# Designing an antibody Fv against RNA 2',3'-cyclic phosphodiesterase

The target was RNA 2',3'-cyclic phosphodiesterase from Methanococcales.

Target sequence: MRLFLAIDIPENIKEEIAKFQEQFKMKGIKLVEKENLHITVKFLGEVDEEKLKEILNLDLSIQPIKIKLKYIGTFPNSNYIRVIWIGAYNNNLVEIFKEIDEKLSNLGFKKEREYVPHLTIGRVKFIDNKKKLKDRIEKYKDVDFGEFEAKHIKLYKSTLTPNGPIYEVIKEW

Starting Fv: VH: EVQLQQSGPELVKPGASVKISCKTSGYTYNNISIYWVKQSLGKSLEWIGGNFPSDGKPTYKQFFKGKATLTVDKSSSTAYMELRSLTSEDSAVYYCARYDKLGDIEITFWGQGTSVTVSS VL: DIVMTQSQKFMSTSVGDRVSVTCKSSQNVNNNVAWYQQKPGQSPKALIYSASNRASGVPDHFTGSGSGTDFTLTISNVQSADLAEYFCQQDLSDVLTFGGGTKLEIK

All structures and binding outcomes here were predicted by computation, and none was measured in an assay.

## CDR-H1 and CDR-H3

The first candidate, H:G26T + H:S33T, matched the starting design in predicted affinity. (H: and L: mark the binder's heavy and light chains, each numbered sequentially; target residues have no prefix.) In CDR-H1, H:G26 had grazed S78 and N79, and H:S33 had grazed E114. Neither threonine made a lasting contact. H:Y29 gained packing against E114 and V116, which may have offset the loss of hydrogen bonds to the N77–N79 loop. The starting design remained the incumbent, meaning the best so far.

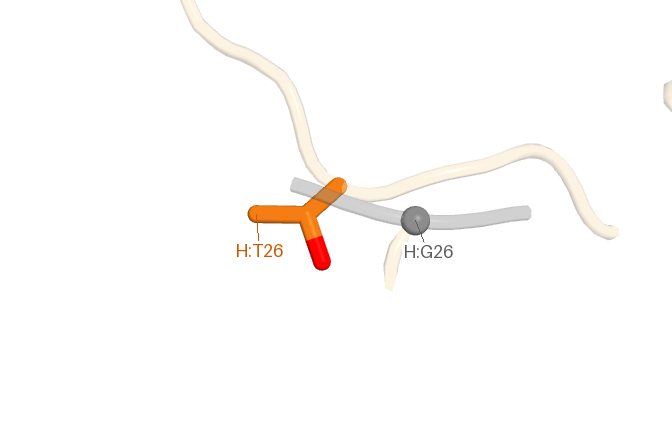
H:G26T with the old binder overlaid on the new pose, old side chain in gray and new in orange; target residues, blue in close-ups, are too distant to appear here. The close-ups each come from a single predicted structure, whose polar contacts are dashed; the text counts only contacts that most of the models share.

The expected effect of H:G103D + H:I107L on affinity was negligible, so the incumbent stayed. In CDR-H3, the glycine had brushed F43, F75 and H118, whereas the aspartate formed a salt bridge with R82. The leucine lost the isoleucine's packing against P76 and Y80. A new charge pair may have roughly paid for the lost hydrophobic contact.

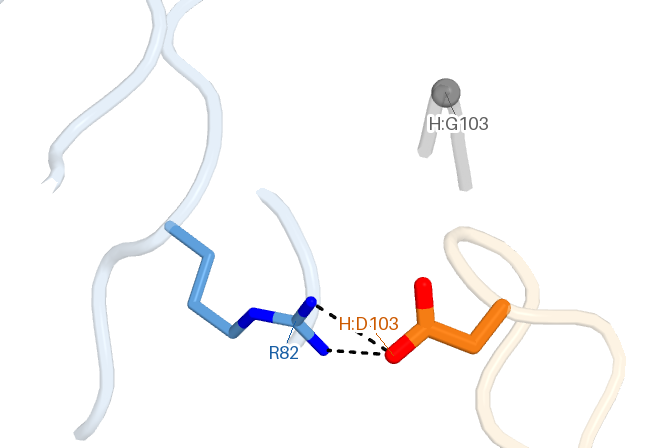
H:G103D and target R82, with the old binder overlaid on the new pose.

For H:K101P + H:F109L, the predicted verdict was a severely impaired binder. H:K101 had packed against E112 and formed a salt bridge with it, while H:F109 had rested on P76 and Y80. The candidate could not be placed reliably on the target and was dropped. Proline removes the charge and constrains the backbone, and leucine lacks the aromatic ring, so either CDR-H3 mutation could have been responsible.

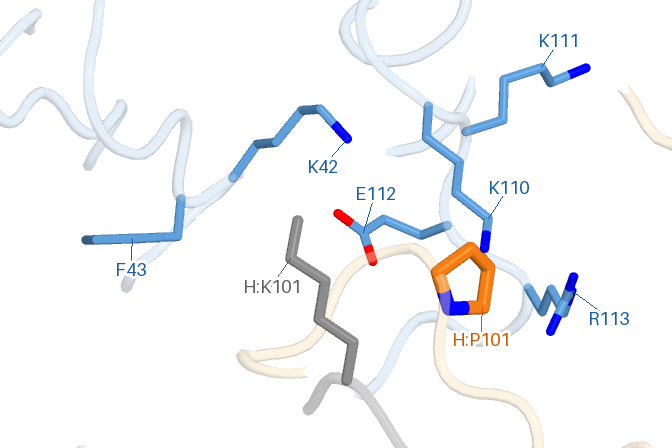
H:K101P overlaid on the earlier design's pose, with target K42, F43 and K110–R113.

The predicted effect of H:F109Y + L:S56D was weaker binding. In CDR-L2, aspartate replaced a hydrogen bond to R82 with packing and a salt bridge. However, the tyrosine held Y80 without P76, and the heavy framework lost its polar links to K130, N77 and N79. The added hydroxyl may have suited that hydrophobic patch poorly, though it was never tested alone. Neither mutation was kept.

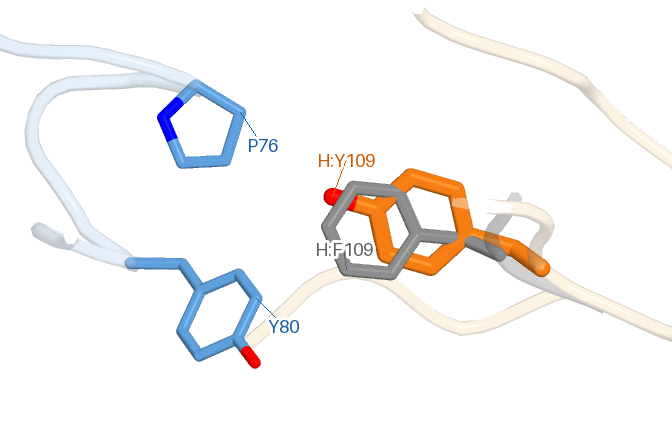
H:F109Y with target P76 and Y80.

## The light-chain loops and CDR-H1

Candidate L:N30V left predicted affinity level with the incumbent and was not carried forward. The CDR-L1 asparagine had hydrogen-bonded to the G108 backbone. Valine, whose side chain cannot do that, packed against K51, G108 and F109 instead. This position appeared to accept either polar or nonpolar contact.

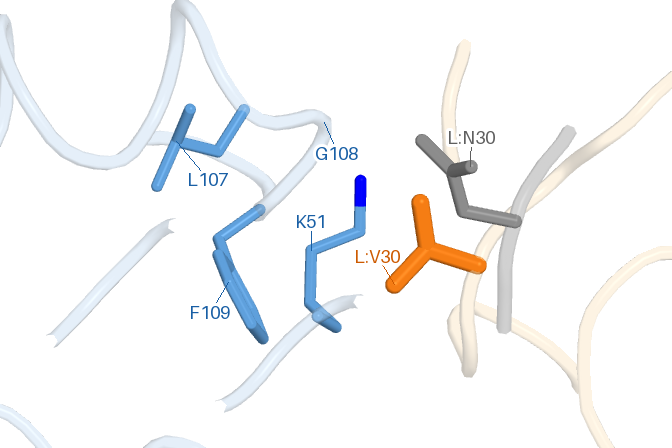
L:N30V with target K51, L107, G108 and F109.

The computed effect of L:L92Y on affinity was strongly beneficial, and this candidate became the incumbent. Local contacts did not explain it: the CDR-L3 leucine had only skimmed G108, and the tyrosine had no consistent partner in this model. Elsewhere, H:G26 gained backbone hydrogen bonds with S78 and H:Y27 packed against P76, while other contacts disappeared, including the salt bridge from H:E1 to K130. The benefit may have come indirectly, through how the Fv sat.

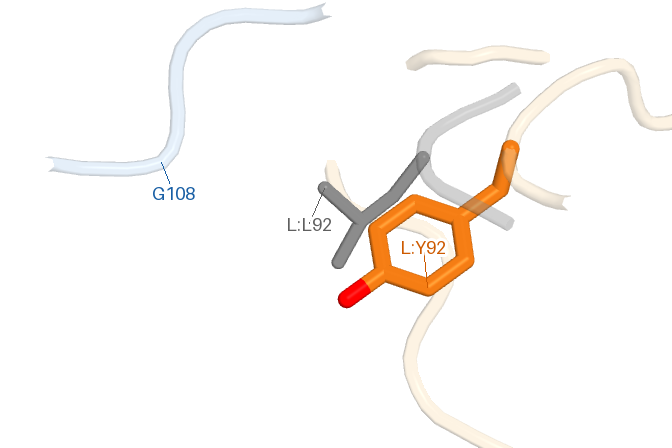
L:L92Y with target G108.

On that new background, H:Y27N was judged an impaired binder in the prediction. The CDR-H1 tyrosine had packed against P76 and N77 and hydrogen-bonded to N77, whereas asparagine scarcely reached S78. The pose moved, and H:S25 and H:G26 lost their hydrogen bonds to N79 and S78. The large ring probably helped hold this stretch against the target loop, and it was retained.

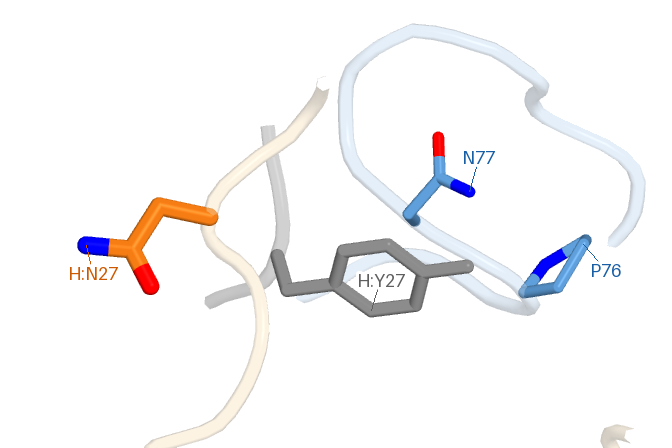
H:Y27N with target P76 and N77.

With L:D91W, binding was expected to become much weaker. The CDR-L3 aspartate had lain against K110 and formed a salt bridge with it. Tryptophan removed the charge and added considerable bulk, and no dependable pose emerged. Lost charge pairing, crowding or both could account for that. The incumbent stood.

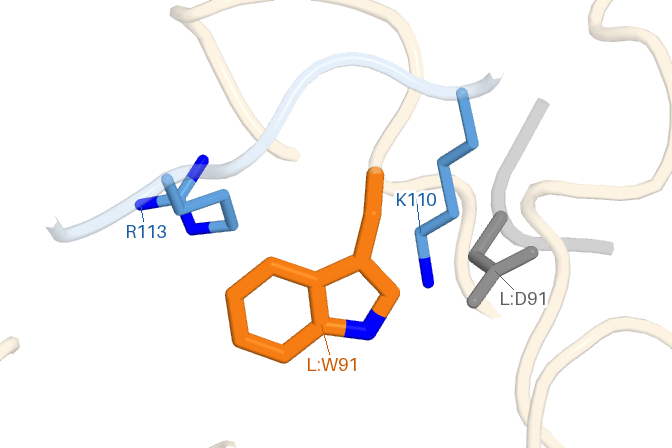
L:D91W with target K110 and R113.

## CDR-H2 and the loops around target R113 and E114

Candidate H:F52W + H:I105L increased predicted affinity and became the incumbent. In CDR-H2, tryptophan packed against R113 as phenylalanine had, offering a broader aromatic face of the kind that suits arginine. In CDR-H3, leucine lay against R82, whereas isoleucine had contacted F75. H:S54 also gained a hydrogen bond to the E112 backbone, although H:K101 lost its salt bridge to that residue. Both mutations were carried forward, and neither could be credited separately.

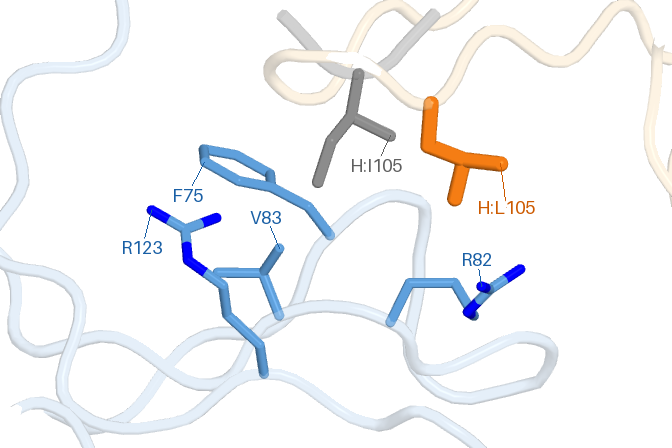
H:I105L with target F75, R82, V83 and R123.

The modelled effect of H:S33N + H:P53L on affinity was strongly detrimental, and the pair was discarded. Both original residues had engaged E114, the serine through hydrogen bonds and the proline through packing. Neither replacement held on to the target, and the Fv shifted, losing hydrogen bonds along N77–N79. The larger side chains may not have fitted around E114, or losing proline may have loosened CDR-H2.

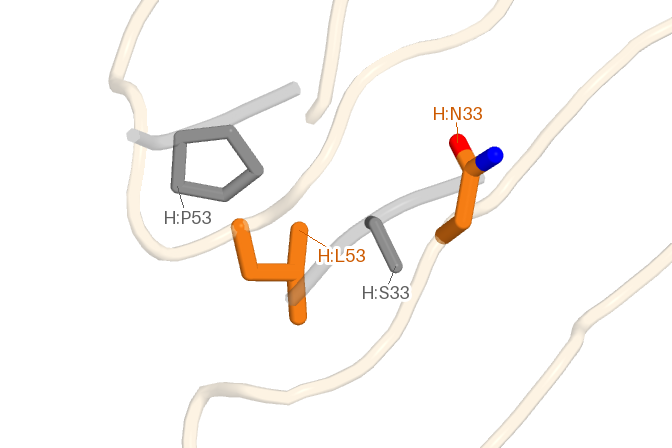
H:S33N + H:P53L with the old binder overlaid on the new pose and no target residue near enough to draw.

For L:N32R + L:S93T, the computed verdict was an impaired binder, leaving the incumbent in place. Threonine preserved the serine's backbone hydrogen bond to R113. The asparagine had lightly touched K110, but arginine found no stable partner, and the salt bridge from H:R98 to E114 was among the losses elsewhere. Extra positive charge beside a lysine-rich target loop was a plausible cause, though not an isolated one.

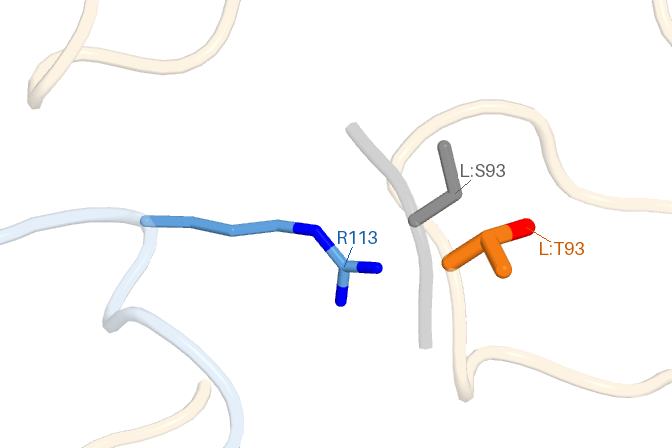
L:S93T with target R113.

H:Y29T was predicted to make binding neither stronger nor weaker, and was not adopted. The CDR-H1 tyrosine had packed against F75, W85 and V116 and hydrogen-bonded to the P76 backbone. Threonine bonded to E114 instead, while H:K101 regained its E112 salt bridge and H:I107 picked up F75. These adjustments may explain why such a well-packed ring proved replaceable.

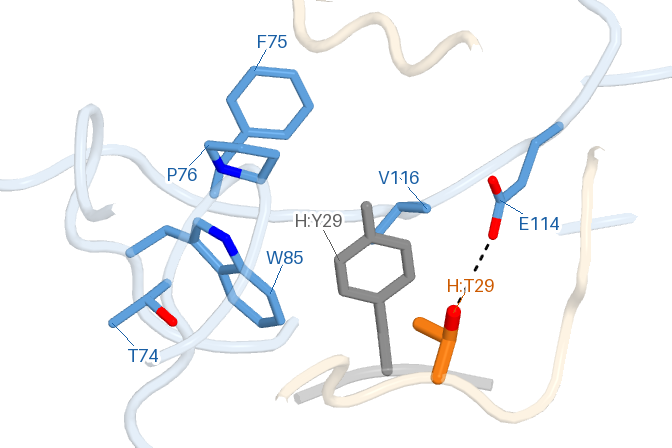
H:Y29T with target T74, F75, P76, W85, E114 and V116.

## CDR-L3 and the heavy-chain loops

Candidate H:D100Q + L:Y92L raised predicted affinity and took over as the incumbent. In CDR-H3, glutamine packed against P76 as aspartate had. The restored light-chain leucine kept the K110 packing that tyrosine showed in the previous incumbent but lacked its hydrogen bond to the G108 backbone, and L:N30 lost its bond there too. The contacts therefore did not explain the gain. A neutral side chain may have suited the nonpolar P76 better, but the two mutations were not separated on this background.

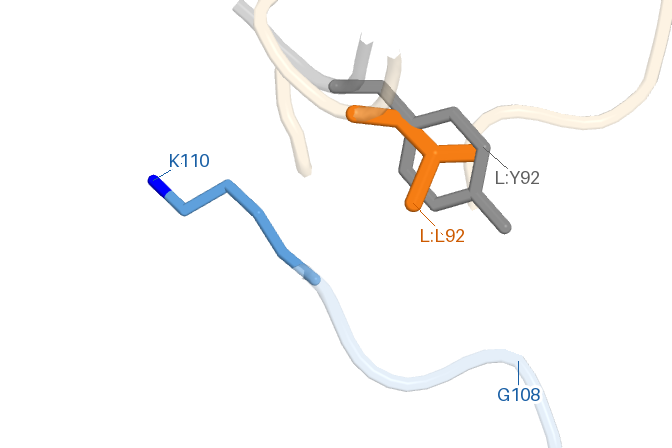
L:Y92L with target G108 and K110.

The predicted effect of H:S54E + L:D91Y on affinity was detrimental, so neither was kept. H:S54 had nestled against R113 and Y115, hydrogen-bonding to K98 and the backbones of E112 and R113. Glutamate exchanged all of that for a salt bridge with R113. The tyrosine gave up the aspartate's K110 salt bridge and backbone bond to R113, making only a backbone hydrogen bond to K110. The pose shifted, bringing H:K101 near the like-charged K42. The new charge pair apparently could not make up for these changes.

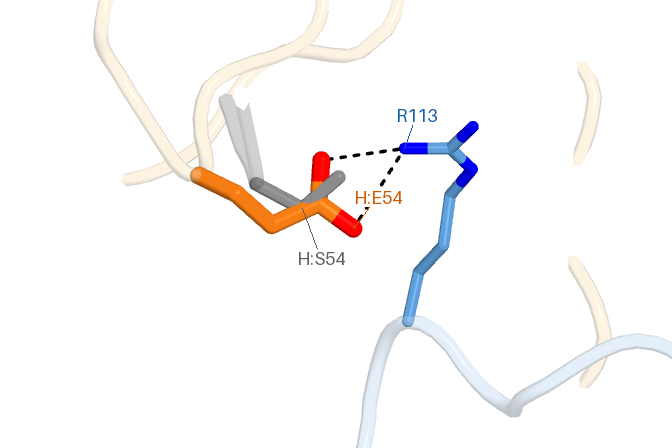
H:S54E and target R113, with the old binder overlaid on the new pose.

## The whole interface

The best design carried H:F52W + H:D100Q + H:I105L, with the light chain back at its starting sequence. It was predicted to bind far better than the start, and its interface was modelled with confidence.

Final Fv: VH: EVQLQQSGPELVKPGASVKISCKTSGYTYNNISIYWVKQSLGKSLEWIGGNWPSDGKPTYKQFFKGKATLTVDKSSSTAYMELRSLTSEDSAVYYCARYQKLGDLEITFWGQGTSVTVSS VL: DIVMTQSQKFMSTSVGDRVSVTCKSSQNVNNNVAWYQQKPGQSPKALIYSASNRASGVPDHFTGSGSGTDFTLTISNVQSADLAEYFCQQDLSDVLTFGGGTKLEIK

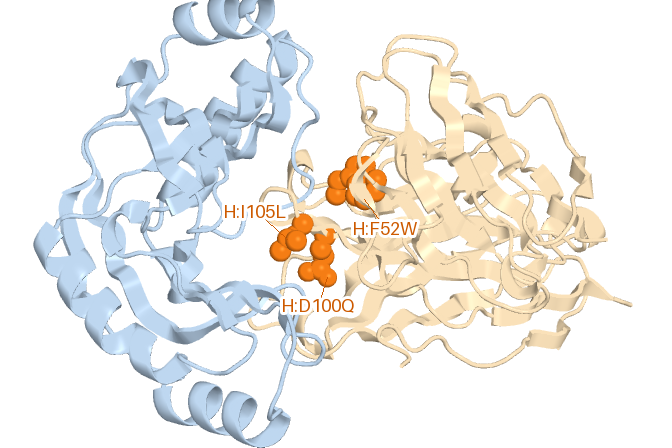
The final complex, with the target in pale blue, the binder in pale orange and side chains that differ from the start as orange spheres.

The predictions favored a binder that gripped two target stretches. Along K110–Y115, that meant complementary charges: L:D91 for K110, H:D55 for K111, L:D94 for R113 and H:R98 for E114. It also meant an aromatic at H:52 against R113, with compact H:S33, H:P53 and H:S54 fitting closely against the loop.

Along F75–R82, the favored design used aromatics at H:27 and H:109, aliphatic side chains at H:102, H:105 and H:107, and neutral glutamine at H:100. H:Q3, H:S25 and the H:G26 backbone supplied hydrogen bonds. Positions H:29 and L:30 tolerated different chemistry, and tyrosine at L:92 helped early but was ultimately dispensable.

The predictions argued most directly against shrinking H:Y27 to asparagine or replacing L:D91 with a bulky aromatic. With less certainty, because the mutations came in pairs, they also disfavored larger residues at H:53 and H:54, asparagine at H:33, proline at H:101, replacing H:F109, and adding positive charge at L:32.